Side-chain replacements in a minibinder against a Verrucomicrobiota outer membrane lipoprotein-sorting protein

Target sequence: MRFSGRAAPARLWRAFLLATLAGGLITPALWAQASRTTSRPPLISIGKPDPDDARKALEQLRRQGIAGNYYLELQVRIMPRRGAERFVLGRLWGGRNEIGPLTRVSLTPEDGAGGEQRLLIQNGRESGVWRWQPGRGPEQLGIETLLDPLIPDTELTAFDLQMPFVYWEQFTYEGLRRFRGRPAHVIELQPPPEFAARHPDIGGVRVHLDSQFNALVQTELLDRRGAVLKTLSLVDLKKVDDQWIPKTLDIRDERTRNKTRVSVTAAALGLEFAGPLFEPAQLAEAVRPPPEDRLTRIED

Starting binder, 80 residues: MTKDELVDKADDFMQYFAEQGEPNEEEYQAFLKFFKAKAKELGVEITDEKAEKLKRLYEEYVKNHGYVDEPHKELDALLE

Co-folded model of the target and the binder:
């Protein structure tokens, strides 16, 4: 069987690489034994994984988030494997309604290509995404378009901004695994029927949820064979007032290896918004950022 | 195997072990041997200088838990 040189799962690639170089078959348990430089056993996988632990962690994740109404200013850094980097200015207004988290996002390419676009993103018990572009009024996006790039030649999609998989009901719990030096729940979320019908090539989303802080540290969009198509990684956090917020997120297409980095450059927490800000029809109306004296500027 | 495919495998190797949190010298040496052999099949000699650059890149992956900005550009340069 020819070993695929593209997008091979890290687990399959590891087994192939190590077996070839060592001159024999080596099981995953044997590799764990042979990896003596990691001398400490993993913190997890003692006994059977209990799905109730994953369910509780997901329920807590759904309740978490930045408290109240907030504003984030974003730099979107487009980092193709080959070619010049590009930059997009992002502005995000966030809050919550009885359905769940609700955000308004403005994306403006610094090179002017494509112009400003605006999104209203509802997550929670029900979900929806509306988009506005110059000369094209607010329209609701279909499920089939959620995986389309928002900006040409980037990895950032409406699906990434919404993360609807956090609310998917069906999952497989793999247990606690060491991930980047910390214990994390490894959960594969299964697409609901209406999503699966429109994206038959998607097998699910695997998440790594840090068990101490209940923080979503990595998501992996999977094909039907379990290969990772795209990875979203939490690279850095920042404490603003008394809250930890995401500072830097990386989104990488695993086939092309193109990457988009989203960095929070300013934040304002504890805001009051006018009522219509989160209505789809209001996407046509520009919204001003908070006054400068409300902003915490975030460097690096 | 192409150069891009070799680069992708190298990135996957280093990312996988960076995510496990600690270096494994035996596995690194096996990877280095594999990388040199495949580069040679592609007409590229991995000199001692290039091997040292690859080791420093691997150490960066481990130190930063896989958060390396543009790893493919550095890996591509090793195969020039």
């Amino acid at each position: 069987m020819r070993f695929s040189g593209r997008a091979a799962p890290a687990r399959l690639w590891r087994a192939f690489l190590l077996a070839t170089l060592a001159g024999g078959l080596i099981t995953p348990a044997l590799w764990a034994q042979a990896s003596r430089t990691t001398s400490r056993p993993p913190l997890i996988s003692i006994g059977k994984p209990d799905p109730d632990d994953a369910r509780k962690a997901l329920e807590q994740l759904r309740r978490q988030g930045i408290a109240g109404n907030y504003y984030l200013e974003l730099q979107v850094r487009i980092m193709p494997r080959r070619g010049a980097e590009r930059f997009v200015l992002g502005r995000l207004w966030g809050g919550r309604n009885e359905i769940g988290p609700l955000t308004r996002v403005s994306l403006t390419p610094e090179d002017g290509a494509g112009g400003e676009q605006r999104l209203l993103i509802q997550n929670g018990r029900e979900s929806g995404v509306w988009r506005w572009q110059p000369g094209r009024g607010p329209e609701q996006l279909g499920i089939e378009t959620l995986l389309d790039p928002l900006i040409p030649d980037t990895e950032l999609t409406a699906f990434d901004l919404q993360m609807p998989f956090v609310y998917w009901e069906q999952f497989t719990y793999e247990g606690l695994r060491r991930f980047r030096g910390r214990p994390a729940h490894v959960i594969e979320l299964q697409p609901p029927p209406e999503f699966a019908a429109r994206h038959p090539d998607i097998g699910g989303v695997r998440v790594h949820l840090d068990s101490q802080f209940n923080a979503l540290v990595q998501t992996e969009l999977l094909d039907r064979r379990g290969a990772v198509l795209k990875t979203l990684s939490l690279v850095d956090l920042k404490k603003v007032d008394d809250q930890w917020i995401p500072k830097t997120l990386d989104i990488r297409d695993e086939r092309t290896r193109n990457k988009t980095r989203v960095s929070v450059t300013a934040a304002a927490l504890g805001l009051e918004f006018a009522g219509p800000l989160f209505e789809p029809a209001q996407l046509a109306e520009a919204v001003r950022p908070p006054p400068e004296d409300r902003l915490t500027r975030i460097e690096d | 195997m192409t150069k891009d495919e070799l680069v992708d495998k190298a990135d996957d190797f280093m990312q996988y072990f960076a995510e496990q949190g600690e270096p494994n010298e035996e596995e690194y040496q096996a990877f280095l041997k594999f990388f040199k052999a495949k580069a040679k099949e592609l007409g590229v000699e991995i000199t001692d200088e290039k091997a040292e650059k690859l080791k420093r890149l691997y150490e960066e992956y481990v130190k930063n838990h896989g958060y390396v900005d543009e790893p493919h550009k550095e890996l591509d340069a090793l195969l020039e």

The site on this lipoprotein-sorting protein was rich in arginine. Along the binder's first helix, Asp4, Asp8, Asp11 and Asp12 formed a network of salt bridges with target Arg81, Arg82, Arg252 and Arg257. A binder loop from His65 to Asn70's starting counterpart, Glu70, lay against target Arg77, Arg180, Val235 and Arg261. All structures here were generated computationally, and the effects on binding were predicted from them rather than measured.

The first design combined Y16W and N24Q. Tyr16, in the first helix, had no stable partner, and loop residue Asn24 only grazed target Arg36 and Thr37. Engineered into the starting binder, the replacements were predicted to roughly preserve binding. The binder shifted, but neither new side chain engaged the target, which may explain the indifference. The start remained the parent sequence.

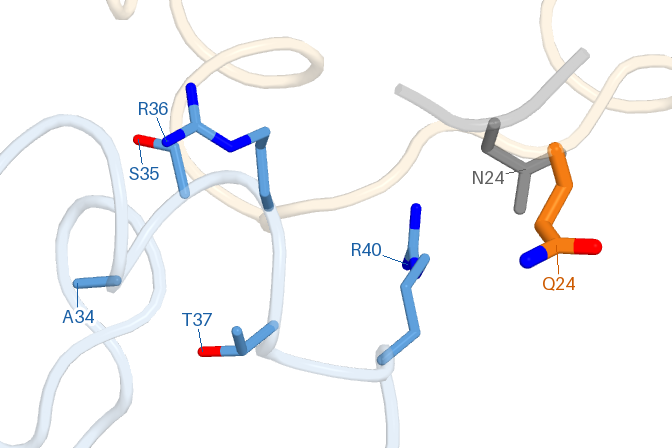
N24Q near target Arg36 and Thr37, with the old side chain in gray, the new one in orange and target residues in blue. Throughout, dashed lines are the polar contacts of just the one model drawn; the description keeps to bonds found in a majority of the models.

Next came E19D, E26K and E70N. Glu19, in the first helix, rested on target Phe179 and shared a backbone hydrogen bond with Arg180, while Glu26 in the second helix had no lasting contact. Loop residue Glu70 paired with target Arg77 and touched Met79, but sat close to Glu85. The sequence containing these replacements was predicted to bind far more tightly and became the parent sequence. Asp19 kept the old contacts and added a salt bridge to target Arg40, Asn70 hydrogen-bonded to target Glu85, and Lys26 stayed free. A shift also brought binder Phe13 onto target Trp31. Relief of repulsion at position 70 plausibly helped, though no replacement was tested alone.

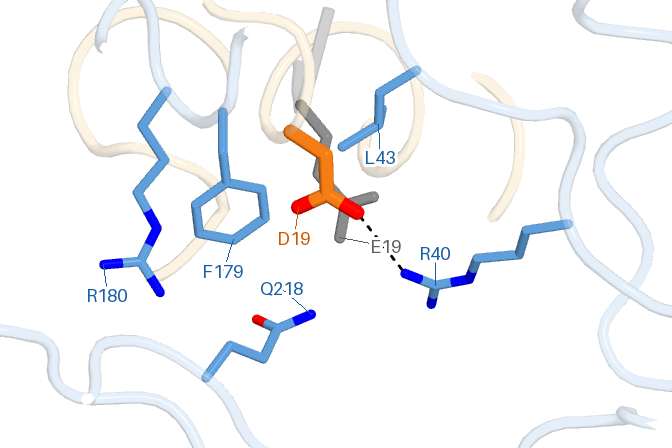
E19D among target Arg40, Leu43, Phe179 and Arg180.

E27Y replaced a second-helix glutamate that hydrogen-bonded to target Trp31. In this variant, predicted recognition of the target was far poorer. Tyr27 leaned on target Ile26, and the binder moved, separating its Phe13 from Trp31 and its Asp12 from target Ala34 and Ser35. The glutamate probably helped hold this target helix against the binder.

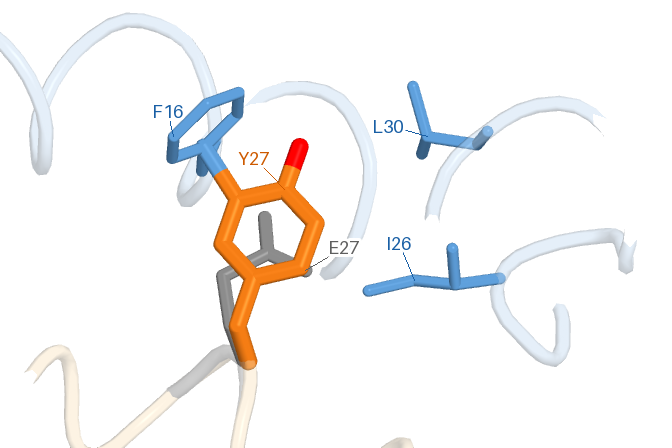
E27Y near target Phe16, Ile26 and Leu30, with the old binder overlaid on the new pose.

Another design paired Q20D with E27R. Binder Gln20 lay against target Leu43 and made a backbone hydrogen bond with Gly181, while Glu27 held target Trp31. Introduced into the parent sequence, the pair greatly loosened modelled binding. Asp20 only brushed target Arg178, and Arg27 found no partner. Losing either original residue's contacts could have been responsible.

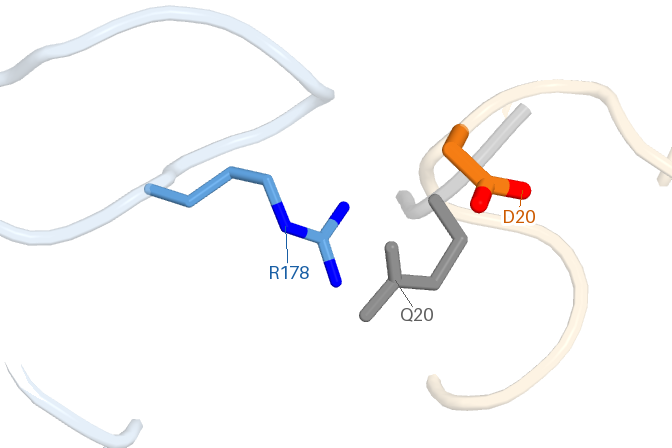
Q20D beside target Arg178, with the old binder superimposed on the new pose.

D12G and F31I altered the first and second helices. Asp12 had touched target Ala34 and Ser35 and paired with Arg257, and binder Phe31 had rested on target Trp31. This sequence was predicted to bind more loosely. Gly12 scarcely reached Ala34, and Ile31 made no sustained contact. The missing charge, the missing aromatic ring and glycine's tendency to destabilize helices were all possible causes.

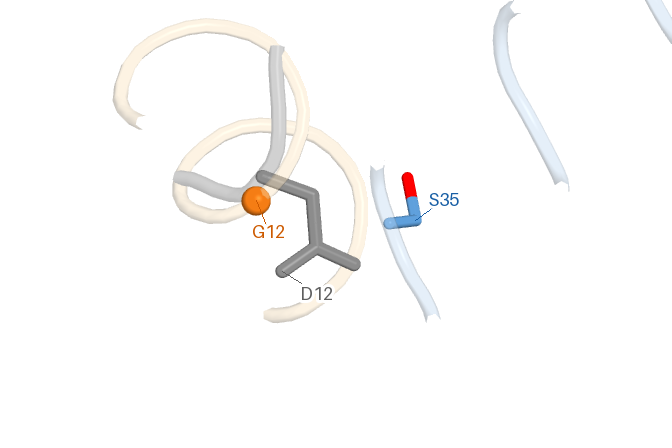
D12G beside target Ser35, with the old binder laid over the new pose.

D19A came with Y67Q. Asp19 had engaged target Arg40, Phe179 and Arg180. Loop residue Tyr67 had hydrogen-bonded to target Arg180 and Ser233 while covering Val235 and Asp250. Computed recognition was much poorer in this variant. Ala19 made only glancing contact with Arg180, and Gln67 retained just Val235. Both replacements thinned the interface around Arg180, so either may have contributed.

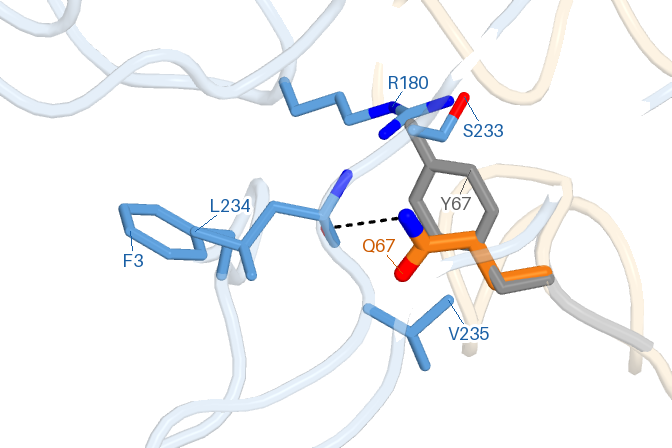
Y67Q near target Arg180, Ser233 and Val235, with the old binder overlaid on the new pose.

F13G, Y16F and F34Q changed aromatic residues in the first two helices. Phe13 and Phe34 had contacted target Trp31, and Tyr16 had lain against target Leu30, Ala34 and Pro41. Together, the replacements were predicted to loosen binding. Gln34 still met Trp31, but Gly13 and Phe16 hardly reached the target, and binder Asp19 lost its backbone bond to Arg180. Reduced packing probably let the binder slide, although the individual effects could not be separated.

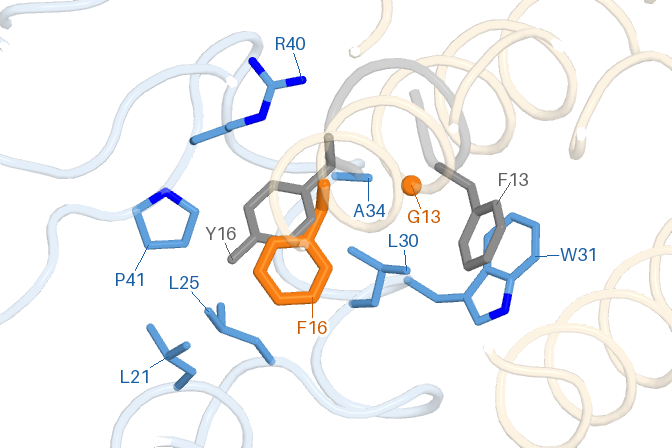
Y16F and F13G near target Leu30, Trp31, Ala34, Arg40 and Pro41.

Y67F removed the hydroxyl from the loop tyrosine that hydrogen-bonded to target Arg180 and Ser233. The sequence containing it was predicted to bind more tightly and became the parent sequence. Phe67 kept the packing against target Arg180, Ser233, Val235 and Asp250. The tyrosine's hydrogen bonds were apparently dispensable, perhaps because a hydroxyl held at the tip of the ring gained too little to repay its loss of water.

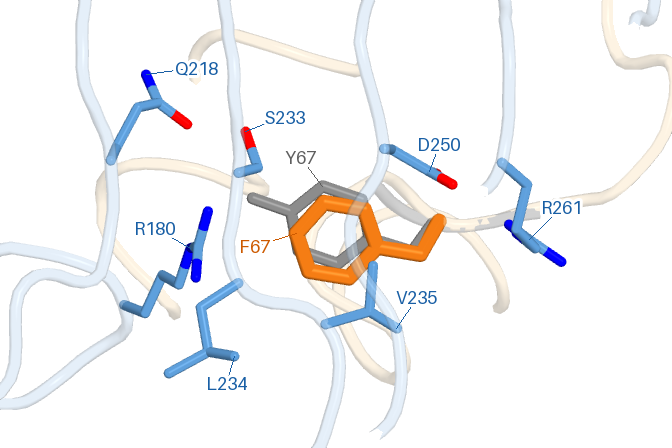
Y67F among target Arg180, Ser233, Val235 and Asp250.

F34V and H72Q followed. Phe34 had touched target Trp31, and His72, in the fourth helix, had lain against target Arg81 and Arg257. Predicted recognition in this variant was far poorer. Both new residues kept those partners, and Gln72 even added a hydrogen bond to Arg81. The binder shifted and its Asp19 lost a salt bridge to target Arg36, but the contacts did not explain so large a loss.

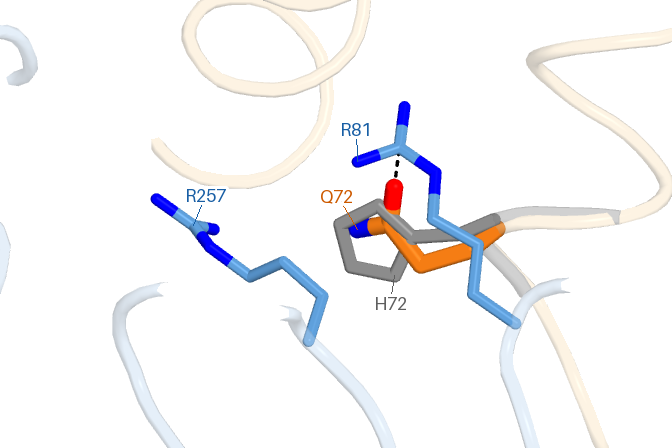
H72Q beside target Arg81 and Arg257, with the old binder superimposed on the new pose.

D8W, D19Q and Q20Y all fell in the first helix. Asp8 had paired with target Arg81 and Asp19 with target Arg36 and Arg40, while Gln20 had touched target Leu43 and Ile44. In the parent sequence, these replacements sharply loosened predicted binding. The binder could not be placed reliably, leaving its new contacts unknown. Removing acids and adding bulk opposite an arginine-rich surface was a plausible cause.

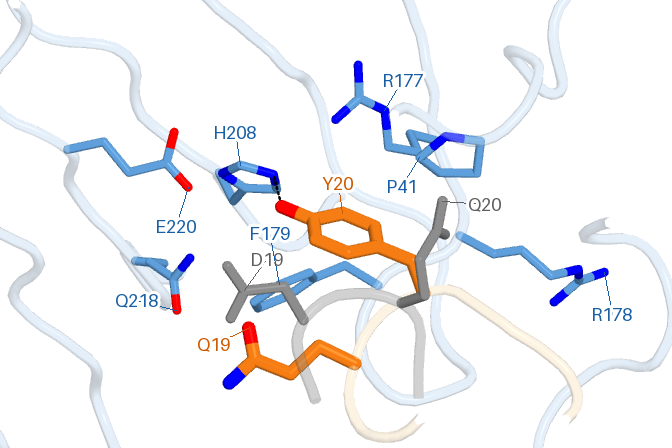
Q20Y and D19Q with target Pro41, Arg177, Arg178 and Phe179.

K9S and F67S put serines in the first helix and the loop. Lys9 had only skimmed target Ala32, whereas Phe67 had covered the patch around target Val235. This sequence bound more tightly in the prediction and was carried forward as the parent sequence. Ser9 met target Trp31, and Ser67 touched Val235 while hydrogen-bonding to target Asp250 and Arg261. The binder shifted, and its Asp19 gave up its salt bridges. A short residue at position 9 may have made room for the tryptophan, or the new hydrogen bonds may have outweighed the lost ring.

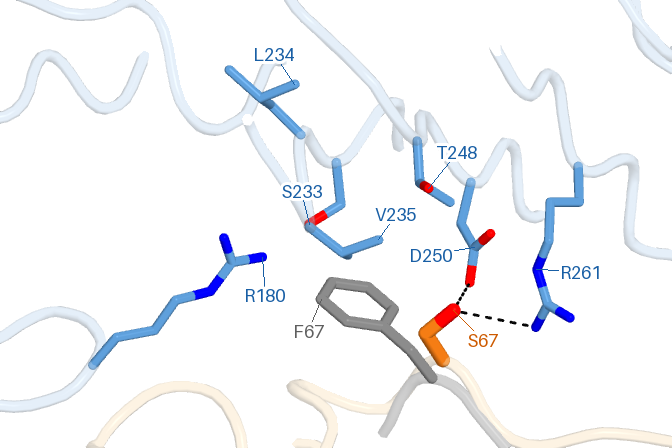
F67S among target Val235, Asp250 and Arg261.

F13L replaced the first-helix phenylalanine that rested on target Trp31. Modelled recognition was far poorer. Leu13 still touched Trp31, but the binder moved, losing the salt bridge from its Asp8 to target Arg257 and the backbone bond from its Gln20 to target Gly181. The flat ring may have set the helix's position in a way that branched leucine could not.

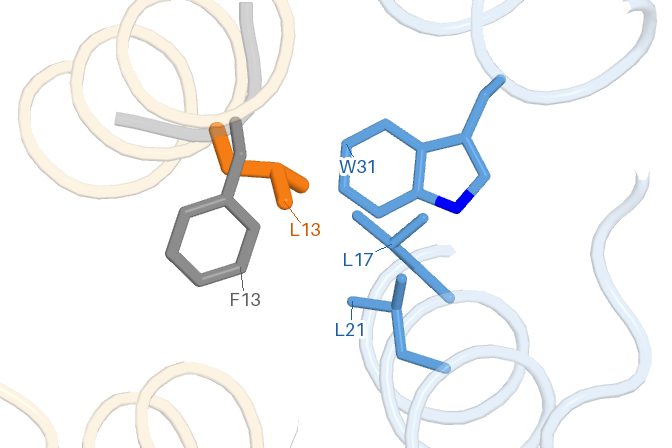
F13L near target Leu17, Leu21 and Trp31.

Q20R was combined with S67D. Gln20 had contacted target Leu43 and Ile44 and the backbone of Arg180 and Gly181, and Ser67 had bonded to target Asp250 and Arg261. Built into the parent sequence, the pair was predicted to loosen binding greatly. Arg20 lay against target Trp13 instead. Asp67 formed salt bridges with target Arg2 and Arg261 but sat close to Asp250. Repulsion there, loss of the glutamine's contacts, or both could account for the result.

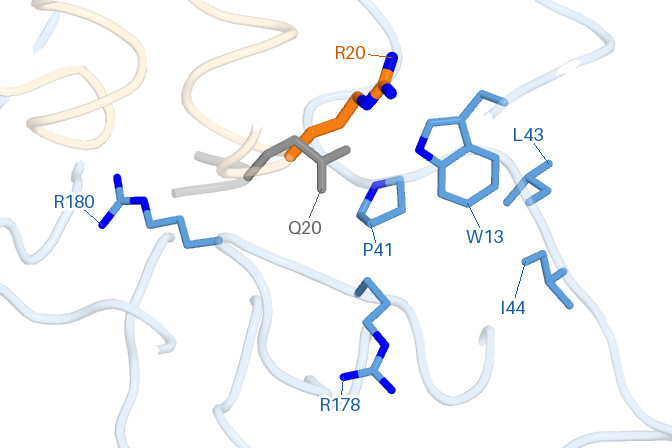
Q20R with target Trp13, Leu43, Ile44 and Arg180.

H65F changed a loop histidine lying against target Arg180 and Val235. The resulting sequence was predicted to bind with about the same tightness, and the parent sequence was kept. Phe65 touched the same residues, suggesting that either ring could supply the packing.

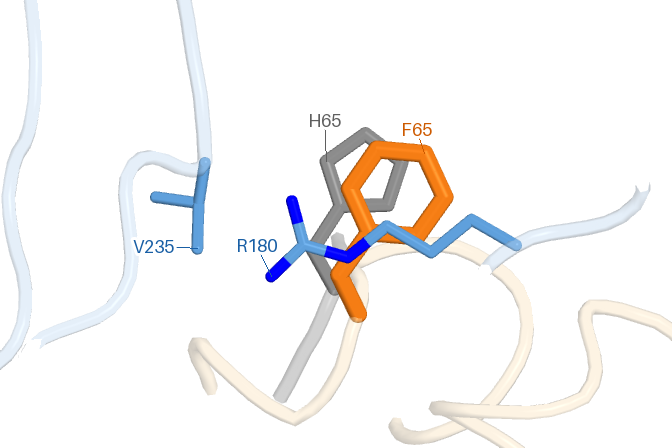
H65F beside target Arg180 and Val235.

The best design carried K9S, E19D, E26K, Y67S and E70N relative to the start. Its interface was modelled with confidence, and its predicted binding was far better than that of the starting binder.

Final sequence: MTKDELVDSADDFMQYFADQGEPNEKEYQAFLKFFKAKAKELGVEITDEKAEKLKRLYEEYVKNHGSVDNPHKELDALLE

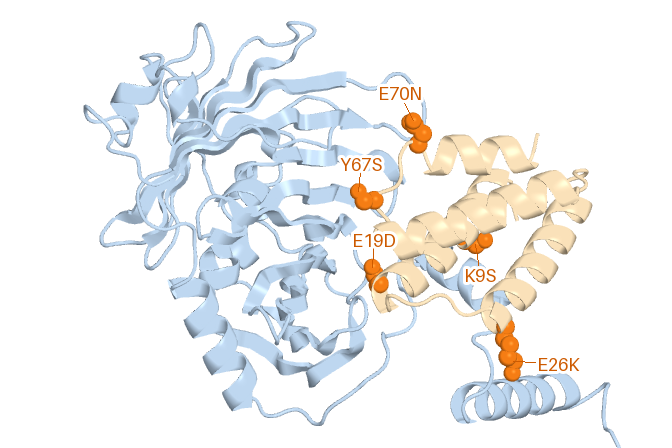
The final complex, with the target in pale blue, the binder in pale orange and side chains that differ from the start as orange spheres.

Overall, the predictions favored an acidic first helix, with binder Asp4, Asp8, Asp11 and Asp12 facing target Arg81, Arg82 and Arg257. Around target Ile26 and Trp31, they favored an aromatic Phe13 and a glutamate at binder position 27, each supported by a single replacement. Support for binder Ser9, Tyr16, Phe31, Phe34 and His72 came from combined replacements and was less certain. The same held for Asp19 and Gln20, which lay on target Leu43 and bonded to the backbone around Arg180.

In the binder loop, the predictions favored neutral residues near the target's acids: Asn70 beside Glu85, and serine or phenylalanine at position 67 beside Asp250. Position 65 accepted histidine or phenylalanine. They disfavored designs that shrank the aromatic residues around target Trp31, replaced binder Asp19 or Gln20, or placed a carboxylate next to a target acid, even on a surface so rich in arginine.